Side-chain replacements in a minibinder against a DUF1795 domain-containing protein

The binder covered a stretch of β-sheet, an adjoining helix and several loops on a DUF1795 domain-containing protein from Enterobacterales. It met this surface with three strands and a helix of its own 89-residue chain.

Target sequence: MVQVSEPRCVFTEGSITLPAGYREQTVNILIAPSGPSLNISRDQLRPDEDFAAYLARQREVLQKGLRKYQALDEQPAVLGDDLFRGITLLSCYQPQKGQTLHQRQAVFPVSASIVLIFTLASSQALTEQDEAFFSACLSSYQHP

Starting binder: SDDDKDEKIKILAVNIGSSNDKGKNALIAFEVEYTKKGEKKTFFALVLIDNGEISVKVFPLESVKNAKKTKKKIEKVILKMARRFLKNN

Here is the predicted structure of the unmutated complex.
Amino acid sequence: MVQVSEPRCVFTEGSITLPAGYREQTVNILIAPSGPSLNISRDQLRPDEDFAAYLARQREVLQKGLRKYQALDEQPAVLGDDLFRGITLLSCYQPQKGQTLHQRQAVFPVSASIVLIFTLASSQALTEQDEAFFSACLSSYQHP
Amino acid sequence: SDDDKDEKIKILAVNIGSSNDKGKNALIAFEVEYTKKGEKKTFFALVLIDNGEISVKVFPLESVKNAKKTKKKIEKVILKMARRFLKNN
């Protein structure tokens, strides 16, 4: 039986009631002194939108919205010990004139409405070491 | 001035979510690096596009003194990107 309760805004230290009319967006940003940027973000599936339809919509948004966007590689991906299945996408784009951003993203439908997104980004092309690091991060996922 | 020439705003990551109706409704998150005279500071910028209206909020992700001027500079860059997003969708 699924128990329905008042919406909560949940964070590491606890939660509060989500105020009426407010939307919440959480991004975990993992900061290191050097090397690629790593973050974890969330998106939502629309009502009656399956994951394939979500990905098609997102590809169009990225292609149209990001300057000189190029999708370079797309492969199946696994989160944790085969807990969720999704895709990984290697891409690049120029968010500003004279800047190229390279990124590896992994995208997982973790519930009927939630897409979990891991992003590794760098001003330099991602190395094999960067890719192995990212894969290890995904493999370390544990379901709460 | 020469100080302005030593400033760089670099986009570290972009996350596009909650997009509806070909981008007229979107929540876009930016991770931003600001560099002045070799000193780097990280900011977060959040863009809400609500029925075609754009609002931007910029937050430091670490301690920053006198952030108000820097936030304005980042806002201008982020607004330009948000306007392009809206125009192309």

All structures and binding effects were computed, and none was measured. Each mutant was built from and compared with the reference, the best design up to that point. Replacements always refer to binder residues.

The first mutant, Ala13Leu/Ser19Ala, altered the first strand, where Ala13 grazed target Asn39 and Leu101 and Ser19 made a backbone hydrogen bond to target Arg46. With these replacements, predicted affinity held steady, and the starting design remained the reference. Leu13 lay against target Leu66 and made a backbone hydrogen bond to target Tyr93, but the bonds to target Arg46 and Asp43 disappeared. Gains and losses may have cancelled.

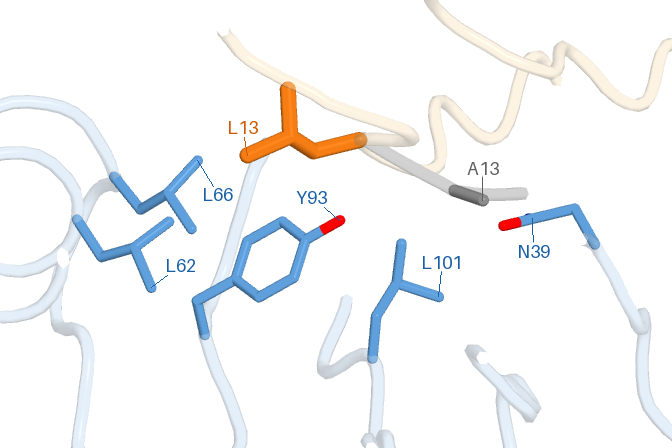
Ala13Leu near target Asn39, Leu66, Tyr93 and Leu101, with the old side chain gray, the new one orange and target residues blue. Dashes in these pictures mark polar contacts in a single prediction; the description keeps to bonds found in a majority of the models.

Arg84Tyr changed a helix residue that rested against the like-charged target Arg67. Taken alone, this replacement was predicted to tighten binding, and the mutant became the reference. Tyr84 lay along target Gly65, Leu66 and Arg67, although a few contacts elsewhere were lost. A neutral ring probably relieved the charge repulsion while offering a broad face to the end of the target helix and the following loop.

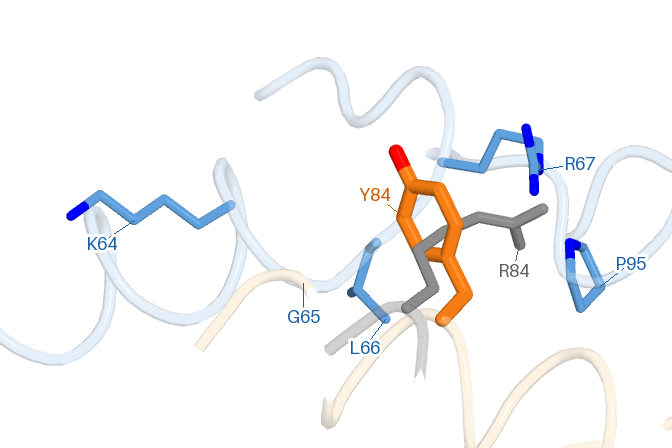
Arg84Tyr beside target Gly65, Leu66 and Arg67.

Asn20Glu placed an acid at a first-strand position that only brushed target Arg46. Predicted binding was preserved, and the reference stood. Glu20 also made only marginal contact with that arginine, so the opposite charges apparently formed no useful salt bridge.

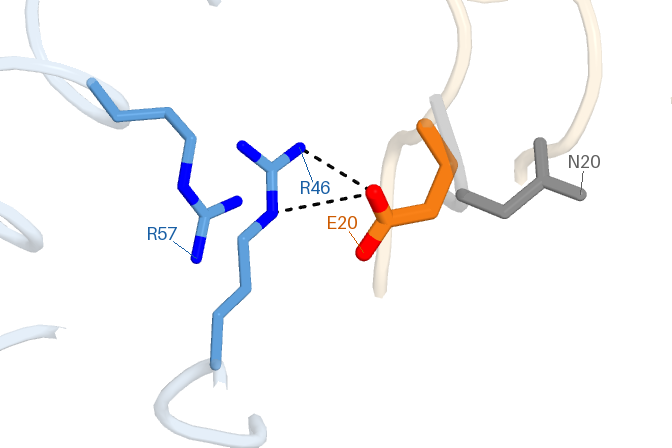
Asn20Glu with target Arg46 and Arg57.

Lys10Arg/Leu12Phe enlarged two lightly engaged residues of the first strand: Lys10, near target Gln96, Gln99 and Ser123, and Leu12, near target Ser37, Leu101, Ala121 and Ser122. The mutant's computed affinity sank below that of the reference. Arg10 leaned on target Gln99 and Phe12 remained loosely engaged, while the backbone hydrogen bonds from binder Ile9 and Ile11 to target Gln96 and Gln99 were lost. The added bulk may have shifted the strand against this target loop.

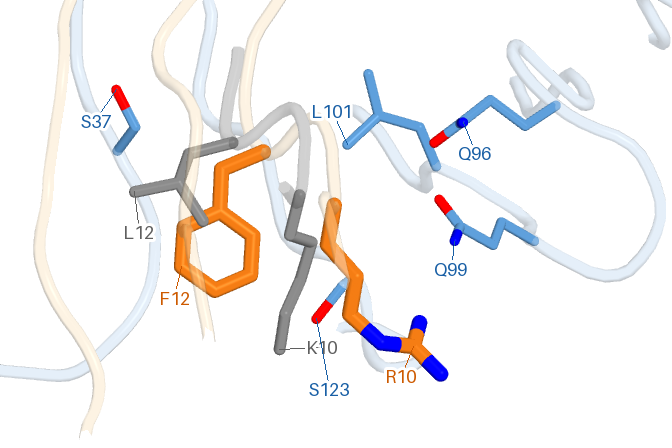
Lys10Arg/Leu12Phe among target Ser37, Gln96, Gln99, Leu101 and Ser123.

Asn15Met/Leu27Met spanned the first two strands. Asn15 touched target Val27 and hydrogen-bonded to target Asn39 and Ser41, while Leu27 rested on target Gln25. According to the prediction, the mutant bound about as well as the reference, and it was not kept. Met15 contacted target Val27, Ile29 and Asn39, and Met27 stayed on target Gln25. Nonpolar contact may have made up for the missing hydrogen bonds.

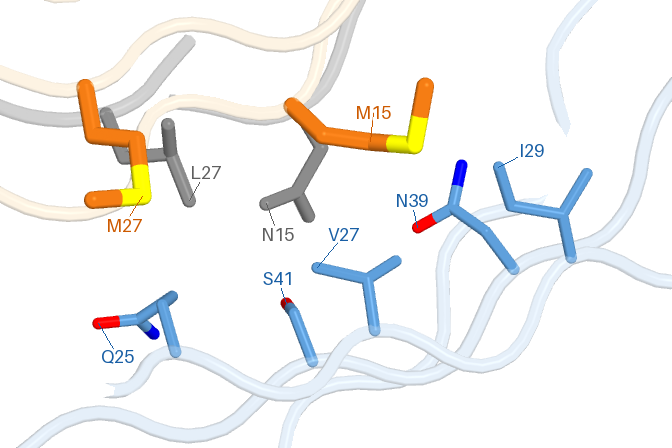
Asn15Met/Leu27Met with target Gln25, Val27, Ile29, Asn39 and Ser41.

Asn88Leu lay at the end of the binder helix, where the asparagine skimmed target Lys64 and Gly65. With this replacement, predicted affinity fell. Leu88 settled against both residues, but the neighbouring binder Asn89 lost its hydrogen bond to the backbone of target Val61. Closer packing seemingly did not repay the disturbance at the end of the chain.

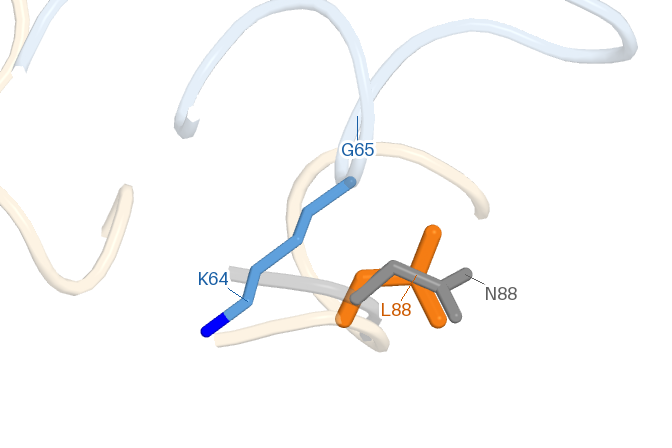
Asn88Leu beside target Lys64 and Gly65.

Ile11Met/Tyr84Phe combined changes in the first strand and the helix. Ile11 sat on target Pro95 and made a backbone hydrogen bond to target Gln99, while Tyr84 covered target Gly65 to Arg67. Taken together, the replacements were expected to loosen binding. Phe84 kept the ring's contacts and Met11 reached target Pro95 and Leu101, but hydrogen bonds to target Gln96, Gln99 and Ser41 disappeared. This suggested a less well seated first strand, though the pair alone could not assign the cause.

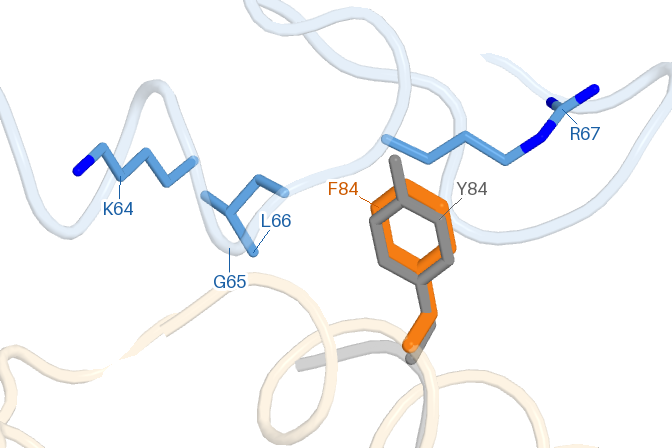
Tyr84Phe, from Ile11Met/Tyr84Phe, with target Lys64, Gly65, Leu66 and Arg67.

Tyr84Gly removed the side chain that covered target Gly65, Leu66 and Arg67. Modelled binding was diminished. Gly84 had no stable contact with the target, and the bond from binder Asn89 to target Val61 was lost, despite some gains elsewhere. Because glycine also lacks arginine's charge, the ring itself probably mattered, although glycine may additionally have loosened the helix.

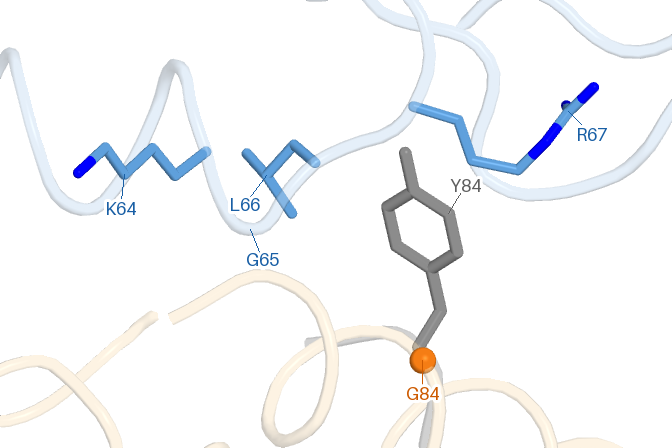
Tyr84Gly with target Lys64, Gly65, Leu66 and Arg67.

Ile11Glu introduced a charge where isoleucine lay on target Pro95 and bonded through its backbone to target Gln99. Predicted affinity sank far below that of the reference. The mutant could not be placed reliably on the target, so its contacts were unknown. A likely reason was the cost of stripping water from a carboxylate to set it against a nonpolar proline ring.

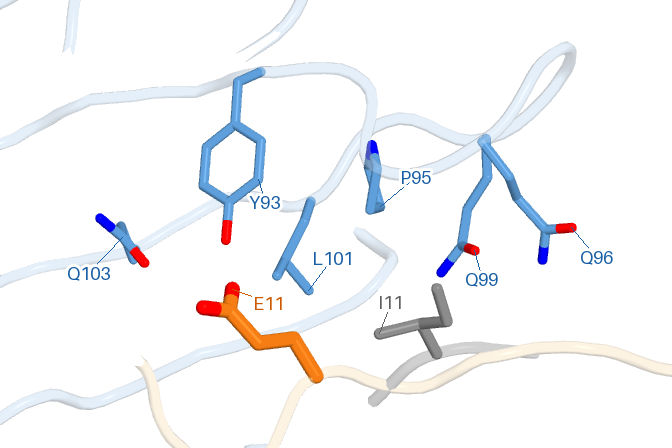
Ile11Glu, overlaid on the reference pose, with target Tyr93, Pro95, Gln96, Gln99 and Leu101.

Phe44Tyr/Ile49Val altered the third strand, where Phe44 lay on target Ile29 and Ile31 and Ile49 scarcely reached target Arg23. According to the prediction, the mutant bound much as the reference did, and it was set aside. Tyr44 kept both isoleucine contacts, and Val49 had no lasting contact. The ring was conserved and the other position was peripheral, which plausibly explained the tolerance.

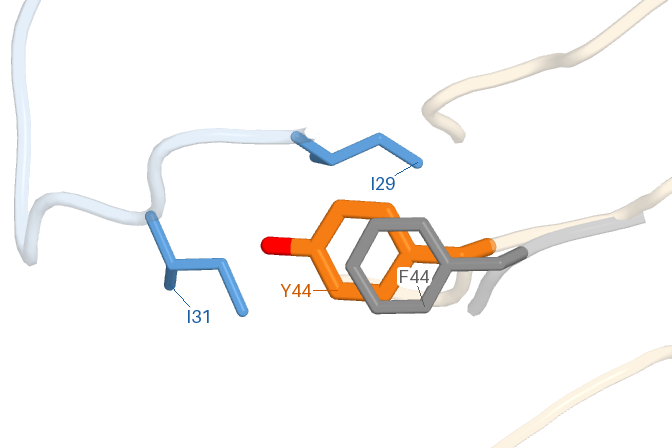
Phe44Tyr with target Ile29 and Ile31.

Met81Leu changed a helix residue that touched target Tyr93 and Pro95. Modified in this way, the binder lost predicted affinity. Leu81 kept only the proline contact, and binder Asn89 again lost its bond to target Val61, although the first strand gained contacts. The shorter, branched side chain probably filled this site less well than methionine.

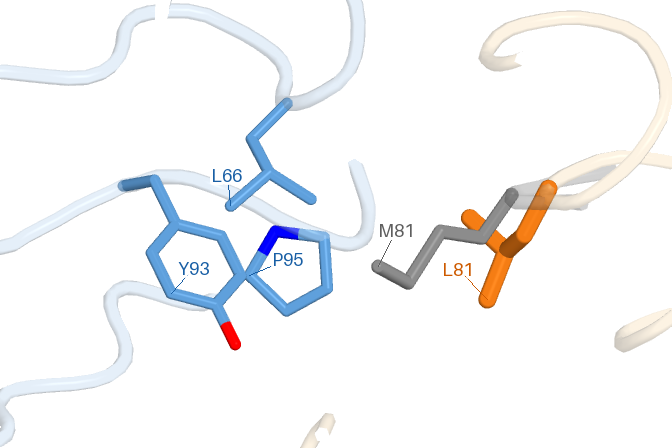
Met81Leu among target Leu66, Tyr93 and Pro95.

Ile11Glu/Leu12Asn made two adjacent residues polar: Ile11, which engaged target Pro95 and Gln99, and Leu12, which lightly touched target Leu101 and its neighbours. Taken as a pair, they were predicted to make binding far weaker. No dependable bound arrangement emerged. Ile11Glu had done the same alone and could account for the loss, leaving the effect of Asn12 unresolved.

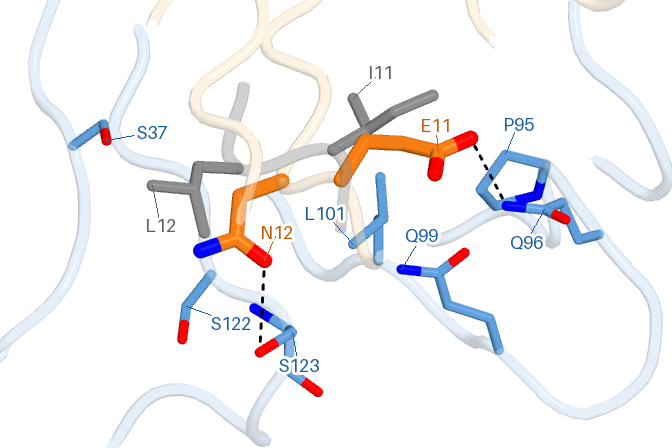
Ile11Glu/Leu12Asn with target Ser37, Pro95, Gln99, Leu101 and Ser123.

Tyr84Phe, now by itself, removed the hydroxyl from the ring covering target Gly65, Leu66 and Arg67. Computed binding was preserved, and the reference kept its tyrosine. Phe84 still lay on target Gly65 and Arg67, so the hydroxyl appeared dispensable. This also pointed to Ile11Met as the likelier cause of the loss in Ile11Met/Tyr84Phe.

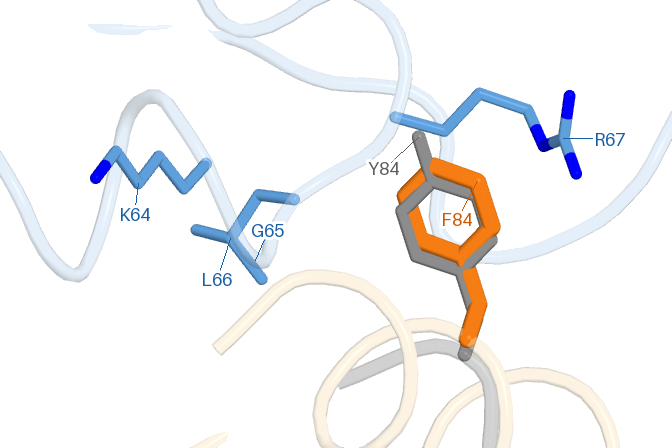
Tyr84Phe beside target Lys64, Gly65, Leu66 and Arg67.

Glu31Leu replaced a second-strand acid that hydrogen-bonded to target Ser37. The mutant's predicted affinity rose above that of the reference, and Leu31 was carried forward with Tyr84. Binder Leu31 rested on target Ile31, which binder Phe44 no longer touched. A hydrocarbon side chain probably suited this nonpolar part of the target sheet better than a carboxylate, even at the price of a hydrogen bond.

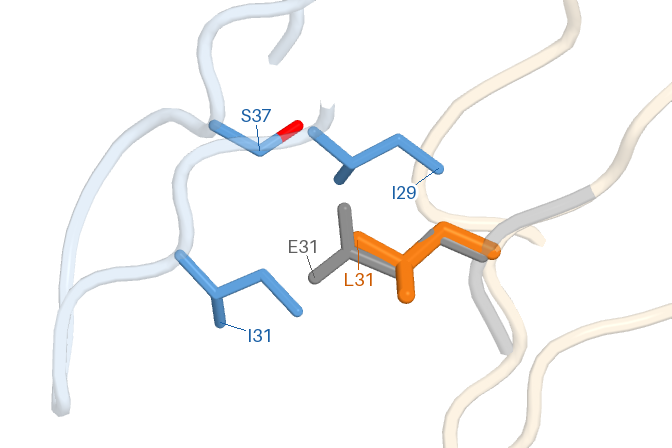
Binder Glu31Leu with target Ile29, Ile31 and Ser37.

Gly17Leu/Met81Phe added bulk at Gly17, a first-strand residue that grazed target Gln25, and at Met81, which touched target Tyr93 and Pro95. According to the prediction, the mutant bound far better than the reference, and both replacements were carried forward. Leu17 met target Val27, and Phe81 lay against target Leu66 and Pro95. Binder Val14 regained contact with target Tyr93, while binder Asn15 lost its bond to target Ser41. Both larger side chains may have buried more nonpolar surface, but their contributions were not separated.

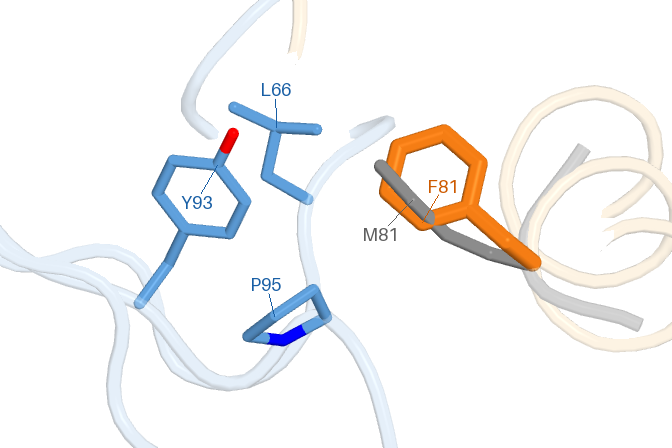
Met81Phe among target Leu66, Tyr93 and Pro95.

Asn20Glu was repeated in the new reference, where the asparagine still only brushed target Arg46. With this replacement, modelled affinity held steady, and the reference was unchanged. Glu20 made no persistent contact, consistent with a position at the fringe of the interface.

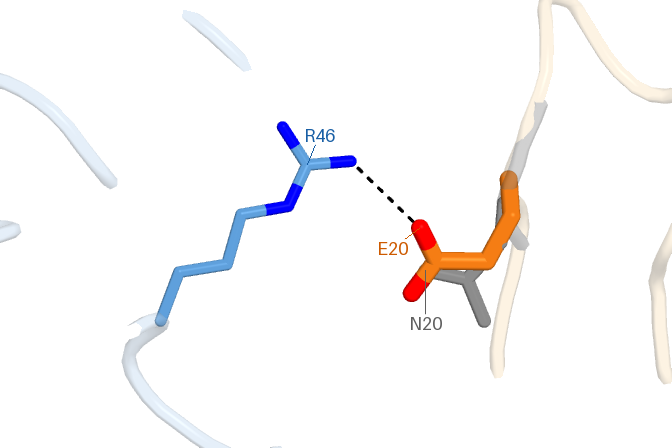
Asn20Glu with target Arg46.

Lys10Arg/Val14Arg put two arginines into the first strand. Lys10 lay loosely by target Gln96, Gln99 and Ser123, whereas Val14 sat against target Tyr93 and Leu101. Taken together, the replacements were expected to weaken binding greatly. The complex could not be modelled with confidence. A long, charged side chain in valine's nonpolar site was the more plausible cause, but Lys10Arg had also appeared in an earlier unfavorable pair and could not be excluded.

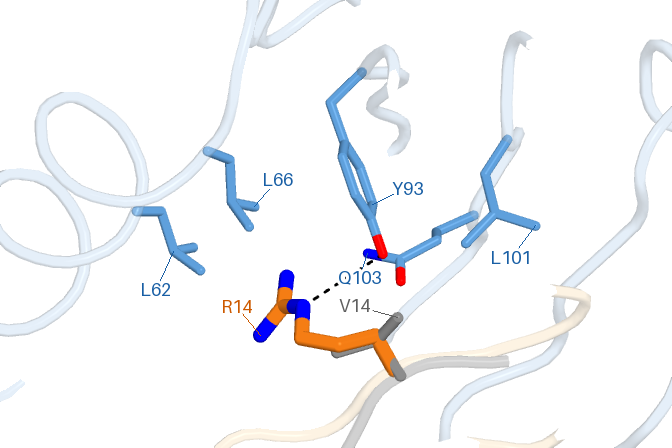
Val14Arg among target Leu62, Leu66, Tyr93, Leu101 and Gln103.

Leu17Gly/Tyr84Arg restored two starting residues, removing the leucine on target Val27 and the ring on target Gly65 to Arg67. Predicted binding was sharply diminished. Gly17 only skimmed target Gln25 and Asp43, and Arg84 again stood close to the positive charge of target Arg67. Lost packing and renewed repulsion probably combined, in keeping with the earlier comparison at binder position 84.

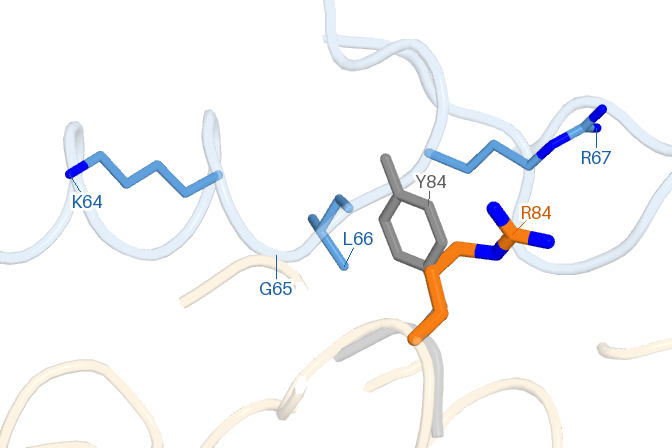
Tyr84Arg with target Lys64, Gly65, Leu66 and Arg67.

Lys10Glu/Leu12Met reversed the charge of a residue loosely placed by target Gln96, Gln99 and Ser123, and changed another that grazed target Ser37, Leu101 and Ala121 to Ser123. Computed affinity stayed about level with the reference, which was retained. Glu10 leaned on target Gln99, Met12 met target Ser123, and binder Asn20 gained a hydrogen bond to target Arg46. The contacts did not explain why no benefit followed.

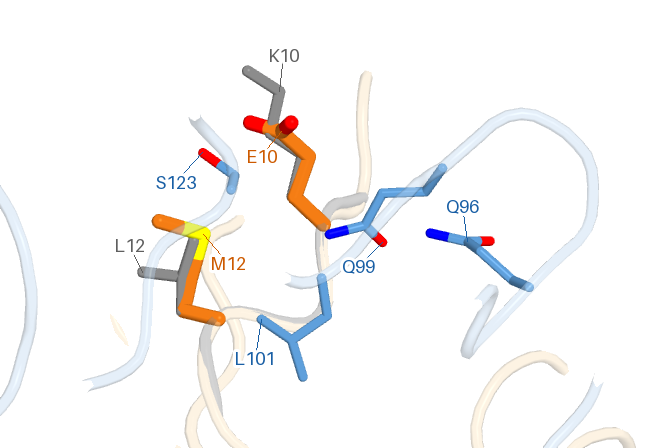
Lys10Glu/Leu12Met with target Gln96, Gln99, Leu101 and Ser123.

The best design of the series carried Gly17Leu/Glu31Leu/Met81Phe/Arg84Tyr. It was predicted to bind far better than the starting design, and its interface was modelled with confidence.

Final binder: SDDDKDEKIKILAVNILSSNDKGKNALIAFLVEYTKKGEKKTFFALVLIDNGEISVKVFPLESVKNAKKTKKKIEKVILKFARYFLKNN

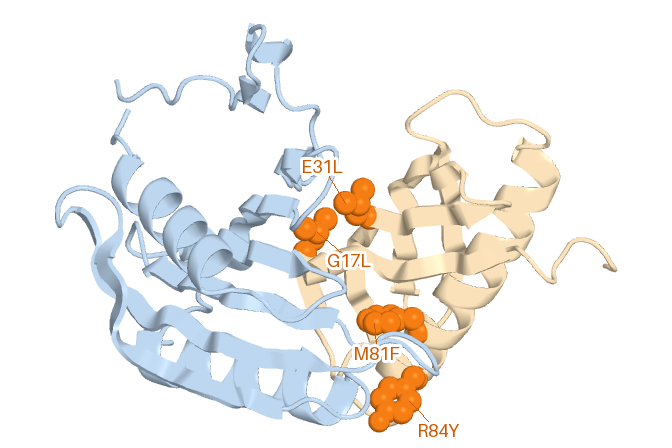
The whole final complex, with the target pale blue, the binder pale orange and the side chains that differ from the start as orange spheres.

Overall, the predictions favored nonpolar coverage of two target regions. The first ran from target Val61 and Gly65 to Arg67 across to target Pro95, and was met by the aromatic binder residues Phe81, Tyr84 and Phe85. Tyrosine and phenylalanine served about equally at position 84, while the support for Phe81 came only jointly with Leu17. The second was the sheet face bearing target Val27, Ile29 and Ile31, met respectively by binder Leu17, Phe44 and Leu31.

Along the binder's first strand, the predictions favored keeping branched hydrophobic residues, Ile11 on target Pro95 and Val14 on target Tyr93 and Leu101, together with the backbone hydrogen bonds to target Gln96 and Gln99. Binder positions 15, 20, 27, 44 and 49 tolerated the replacements tried. The predictions disfavored glutamate at binder position 11, leucine at 81 or 88, and arginine or glycine at 84. Less directly, the paired replacements argued against methionine at 11, arginine at 14, and arginine at 10 combined with phenylalanine at 12.